How does a small helical protein grip a surface where exposed nonpolar side chains, backbone groups and carboxylates lie side by side? Covering the nonpolar parts is favorable, but any polar group that loses its water needs a new partner. That is the problem posed by this site on a bacterial BrnT family toxin, and the binder here is an 88-residue minibinder. All structures and binding outcomes below are computed predictions, with nothing measured at the bench.

Target sequence: MKPTAVVRSGVVTTRRAGDFEWDEAKARVNLIKHGVTFEEALTAFADPLAIDAPDRYLPGRYVLIGNSARGRVLFVVYEERLNSIRLISARKSSPIQRRKYEEGLDAS

Starting binder: SRNEEIMARNFERLLRFSDGPDQPDPDVLHFLRRLVELARNGRLYGAARELYFLAERYPEIVRAAMARLTPEEREAAERFLAEERAAR

The binder faces the target with its first two helices and nearby loops. Each round makes one or two substitutions in the best design so far, which I call the reference.

Round 1 is F17H. The binder's Phe17, on helix 1, rests against the target's Asp19, Asn83, Ser84 and Ile85. The variant ranks far lower than the starting design, which remains the reference. No reliable bound arrangement emerges, so the reason is an inference: a smaller, more polar imidazole probably covers this patch less well than a phenyl ring.

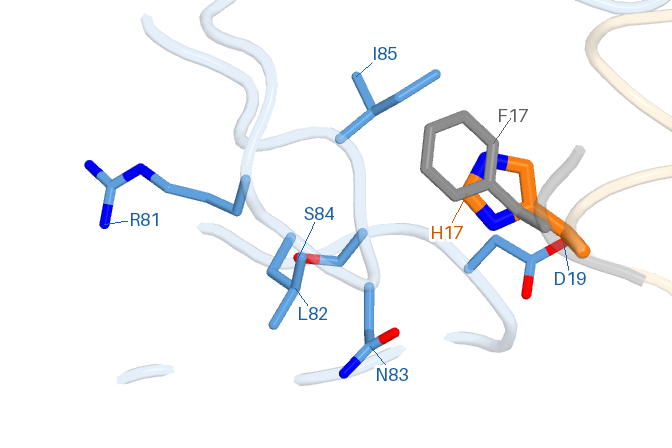
F17H laid onto the reference pose, with the old side chain gray, the new one orange and target residues, including Asp19, Asn83, Ser84 and Ile85, blue. Throughout, dashed lines are the polar contacts of just the one model drawn; the description keeps to bonds found in a majority of the models.

Round 2 tries R13L, a turn earlier on the same helix. Arg13 forms a salt bridge with the target's Asp52 and a hydrogen bond to the backbone of its Phe45. This substitution is expected to hurt badly and is dropped. The binder's placement becomes uncertain, plausibly because leucine can supply neither the charge nor the hydrogen bond.

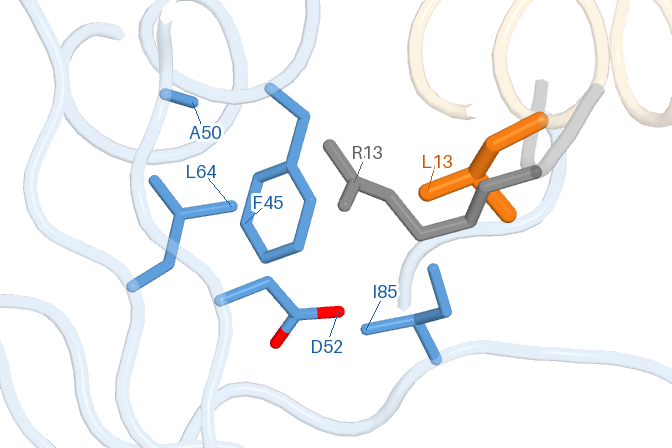
R13L with the target's Phe45, Asp52 and Ile85.

Round 3 combines H30E and L35V on helix 2. His30 only grazes the target's Ala46, while Leu35 lies against its Pro48. The pair ranks far lower, so the reference stands. There is no trustworthy complex to inspect, and this round alone cannot separate the effect of the new charge from that of the shorter nonpolar side chain.

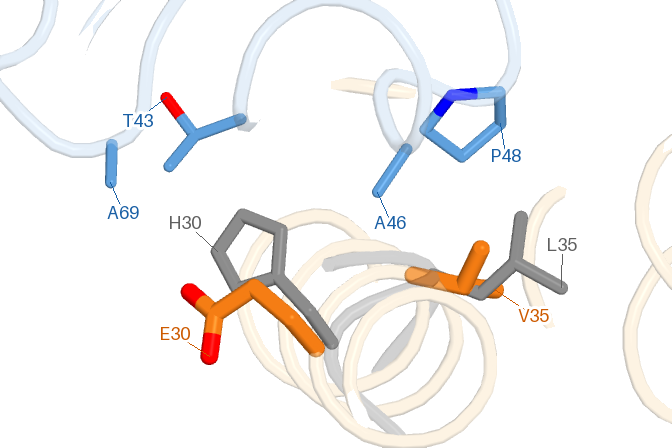
H30E and L35V overlaid on the reference pose, near the target's Ala46 and Pro48.

Round 4 pairs N10H with L44H. Asn10, on helix 1, hydrogen bonds to the target backbone at Pro48 and Ala50, and the binder's loop residue Leu44 touches the target's Leu49. Together the substitutions are expected to hurt, and neither is kept. The new contacts cannot be read with confidence. Histidine may miss asparagine's hydrogen bond geometry, make a poor neighbor for Leu49, or both.

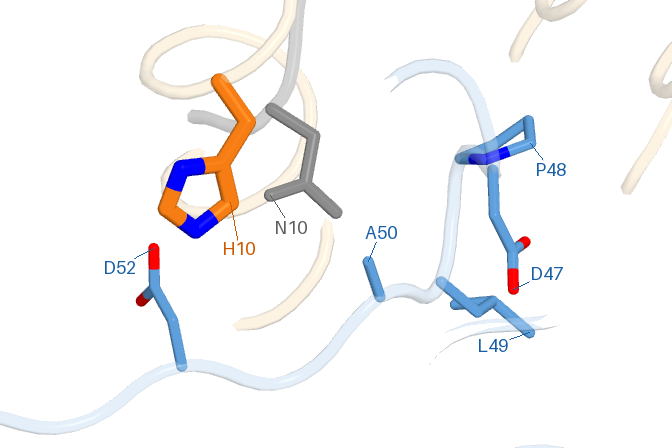
N10H on the reference pose, beside the target's Pro48, Leu49 and Ala50.

In round 5, L35Y replaces the helix 2 leucine that meets the target's Pro48. It ranks far below the reference and is discarded. The prediction settles on no clear binding mode. My reading is that the space beside the proline ring suits leucine's shape, and a larger, rigid phenol does not fit it.

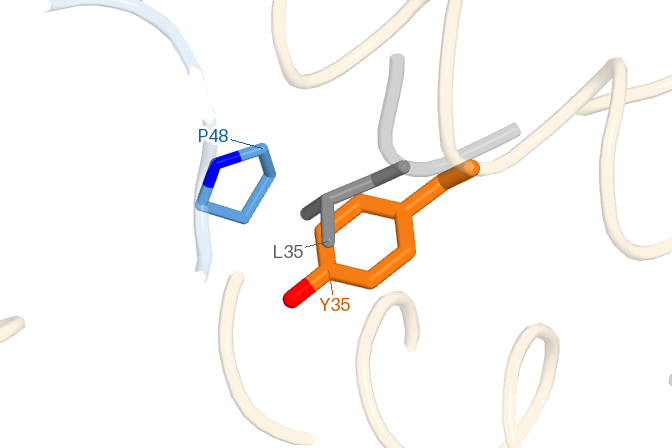
L35Y superimposed on the reference pose at the target's Pro48.

Round 6 is F31I, also on helix 2, where Phe31 spans the target's Ala46, Asp47 and Pro48. The ranking falls steeply, and phenylalanine stays. The variant has no dependable placement. Isoleucine is still hydrophobic, so the loss probably concerns shape: a flat ring can lie along this stretch in a way that a short, branched side chain cannot.

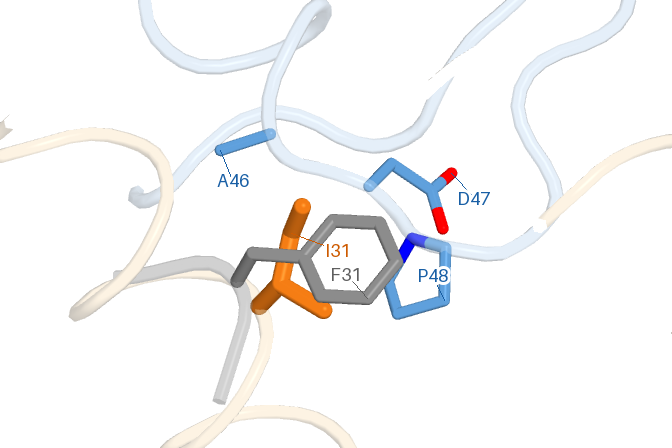
F31I laid onto the reference pose, with the target's Ala46, Asp47 and Pro48.

Round 7 makes D27S. Asp27, early in helix 2, contacts the target's Phe20 and sits near its Asp19, which carries the same charge. This variant ranks higher and becomes the reference. Ser27 only brushes the target's Asp19 and Ala46. Elsewhere, the binder's Arg9 gains a salt bridge to Asp52 on the target, and its Asn10 settles against Ala50. Since serine itself touches so little, the likely benefit is relief of repulsion between two carboxylates.

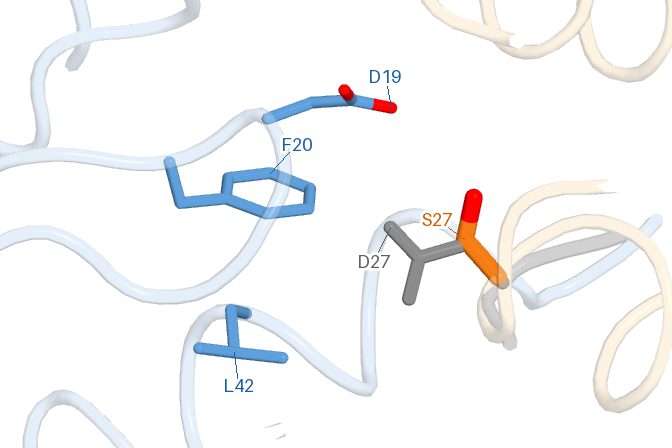
D27S with the target's Asp19, Phe20 and Leu42.

Round 8 brings I6R and L44A together. Ile6 on helix 1 and Leu44 in the loop both contact the target's Leu49. The combination is expected to help, and both substitutions join D27S in the reference. Arg6 lies along the target's Leu49, Ala50 and Ile51, Ala44 still reaches Leu49, and the binder's Leu38 now touches it too. Arginine's long aliphatic stem may provide packing while its charged tip stays hydrated, but neither substitution can be credited separately.

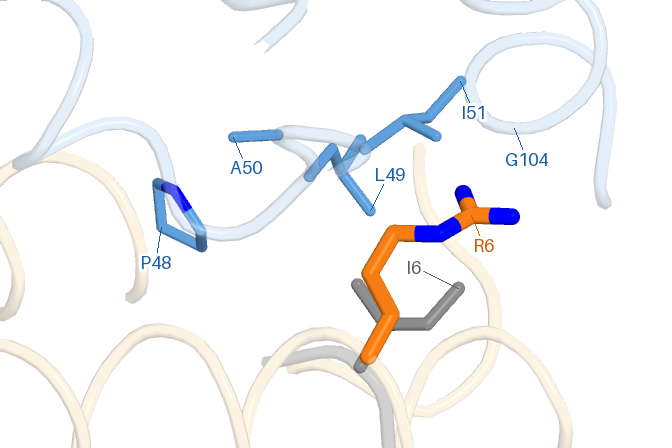
I6R beside the target's Leu49, Ala50, Ile51 and Gly104.

Round 9 tests Y45E. The binder's Tyr45 is a loop residue leaning on Ala107, near the target's C terminus. The result ranks much lower and is set aside. Glu45 makes only glancing contact with the target's Leu105, Ala107 and Ser108. The binder's Pro26 also loses its contact with Met1 of the target, and its Arg34 loses a hydrogen bond to the backbone of Thr43. A carboxylate presumably cannot replace the ring as a surface for the target's tail to rest on.

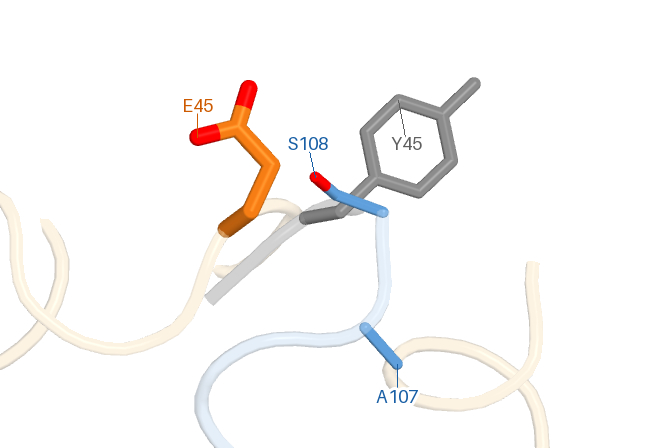
Y45E with the target's Ala107 and Ser108.

Round 10 is F17R. In the current reference, Phe17 touches the target's Asp19, Glu80, Asn83, Ser84 and Ile85. Arginine here is expected to hurt greatly and is not carried forward. Its contacts look attractive: it stays against Asp19, Ser84 and Ile85, forms a salt bridge with Glu80 and hydrogen bonds to the Ser84 backbone. The binder's Asn3 also gains a hydrogen bond to the target backbone at Gly104. However, the binder's Arg13, Leu14 and Pro26 lose their packing against the target's Ile85, Phe45 and Met1, respectively. The new polar interactions probably fail to repay the lost packing and the cost of partly dehydrating a charge.

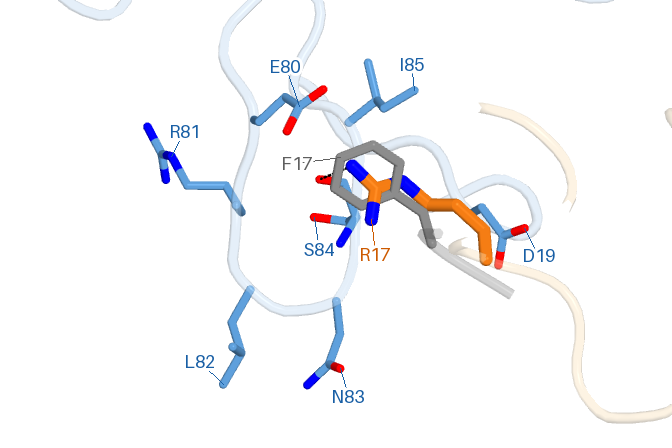
F17R among the target's Asp19, Glu80, Ser84 and Ile85.

Round 11 combines R13V and F17Y on helix 1. Arg13 pairs with the target's Asp52 and touches its Ile85, while Phe17 occupies the patch just described. This design ranks far lower, leaving the reference unchanged. The binder shifts on the target, Val13 finds no consistent partner, and Tyr17 keeps Asn83, Ser84 and Ile85 but loses Asp19 and Glu80. Losing the salt bridge would fit round 2, though the added hydroxyl may also contribute.

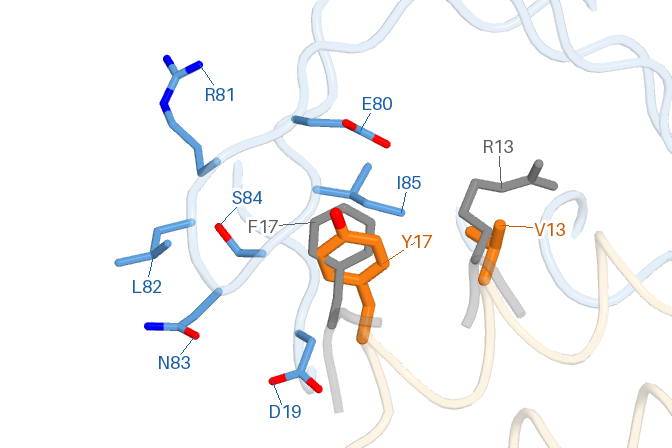
F17Y and R13V, with target residues including Asp19, Glu80, Asn83 and Ile85.

Round 12 tries F17V, again replacing the ring that lies against the target's Asp19, Glu80 and Asn83 through Ile85. It ranks far beneath the reference and is dropped. No convincing complex is predicted. Valine is nonpolar but probably too short, and together with histidine and arginine it suggests that this position needs both bulk and hydrophobicity.

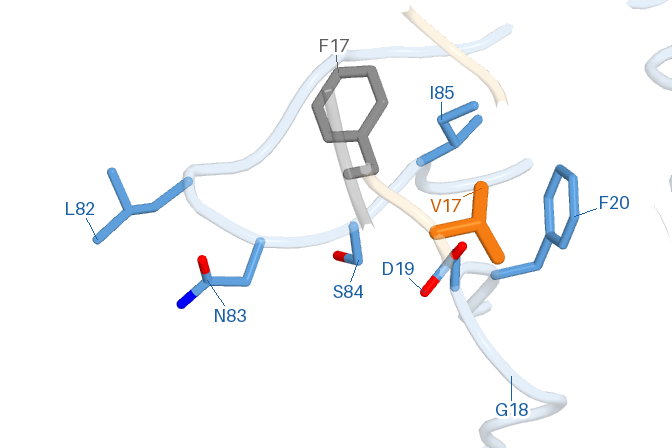
F17V overlaid on the reference pose, near the target's Asp19, Phe20, Ser84 and Ile85.

Round 13 makes L35V by itself, at the helix 2 contact with the target's Pro48. The substitution is expected to hurt severely, so leucine is retained. Where the variant would sit is unclear, but valine has less reach and a lower helix propensity, and either could matter. Although the reference has since changed, this suggests that L35V could be enough to explain round 3.

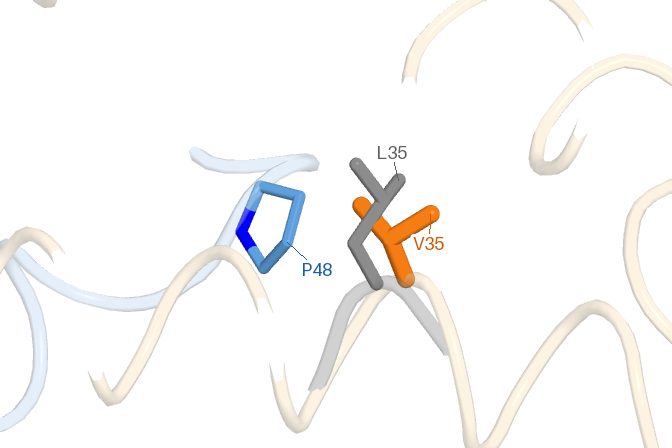
L35V on the reference pose, next to the target's Pro48.

Round 14, L35Q, changes the same leucine against the target's Pro48. This variant ranks much lower and is not kept. Its bound position is unresolved. Glutamine has sufficient length but ends in a polar amide. With larger, smaller and more polar replacements all disfavored, the contact appears to need both leucine's shape and its nonpolar character.

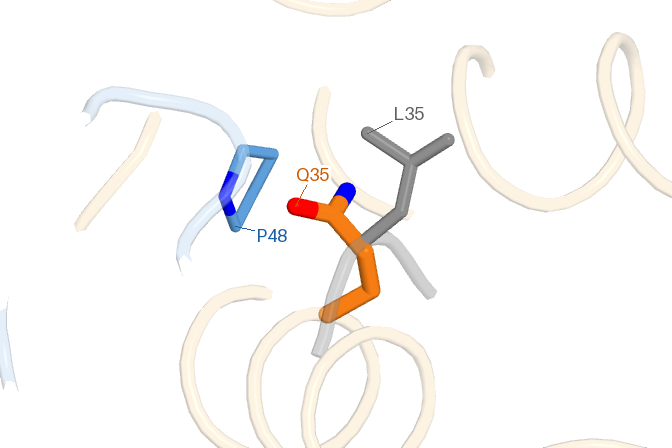
L35Q with the target's Pro48.

Round 15 is L14F on helix 1, where Leu14 meets the target's Phe45. It is expected to hurt considerably, and the reference holds. The prediction offers no firm placement. Two aromatic rings can pair well when they have room, so I suspect the larger side chain crowds either the interface or the binder's own helices.

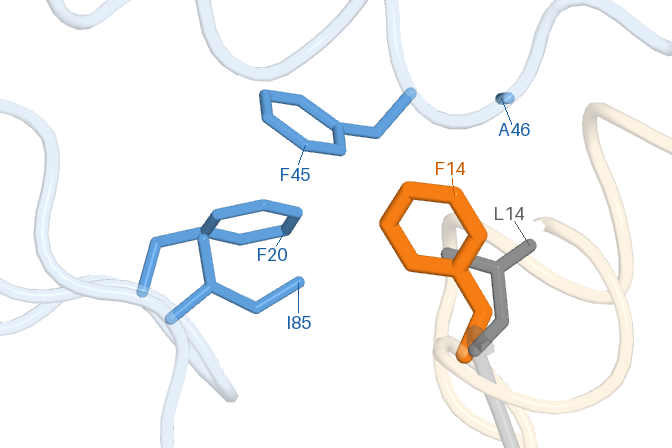
L14F laid onto the reference pose, with the target's Phe20, Phe45, Ala46 and Ile85.

Round 16 makes H30E by itself, replacing the helix 2 histidine that skims the target's Ala46. The variant ranks higher and becomes the reference. Glu30 sits more fully against Ala46, while the binder's Pro26 loses contact with the target's Met1. The closer packing may help, though the contacts do not show why a negative charge would. The result also points to L35V as the problem in round 3, where it seems to mask a useful partner.

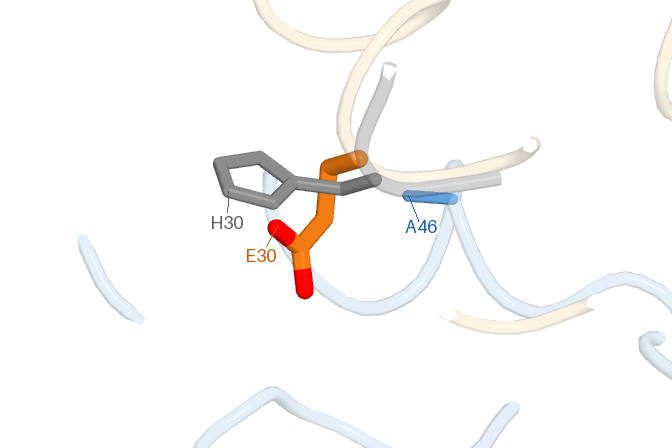
H30E beside the target's Ala46.

The best design overall is the one from round 16, which carries I6R, D27S, H30E and L44A. It ranks far higher than the start, and its interface is predicted with confidence.

Final binder: SRNEERMARNFERLLRFSDGPDQPDPSVLEFLRRLVELARNGRAYGAARELYFLAERYPEIVRAAMARLTPEEREAAERFLAEERAAR

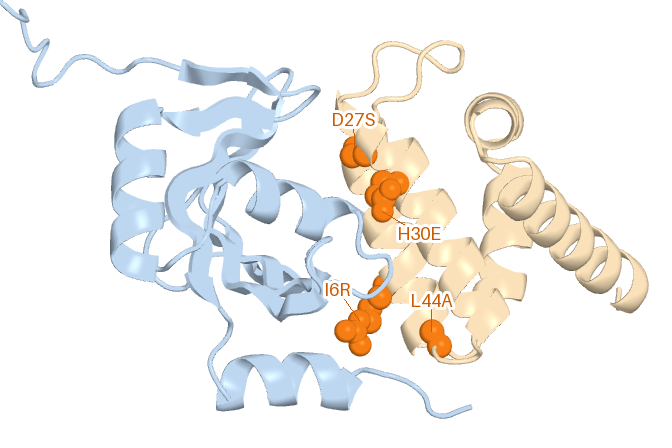
The whole final complex, with the target pale blue, the binder pale orange and the side chains that differ from the start as orange spheres.

For this target, the predictions favor closely fitted nonpolar cover over the stretch from Phe45 to Leu49. On the binder, that means Leu14 against Phe45, the ring of Phe31 across Ala46 through Pro48, and Leu35 on Pro48. The binder's Met7 and Leu38 also cover Pro48 and Leu49, though neither is varied here. Phe17 is the preferred binder residue for the patch around the target's Ile85, and Tyr45 is preferred over glutamate beside the target's tail.

Around that core, the favored design keeps the binder's Arg13 paired with the target's Asp52, and its Asn10 hydrogen bonded to the target backbone, although Asn10 is only tested in a double substitution. At the binder's edges, the predictions prefer a small neutral residue at 27, glutamate at 30, and Arg6 with Ala44 as a pair. They argue against aspartate at 27 near the target's Asp19, against resizing the nonpolar core residues or making them polar, and against trading the packing of Phe17 for an extra salt bridge.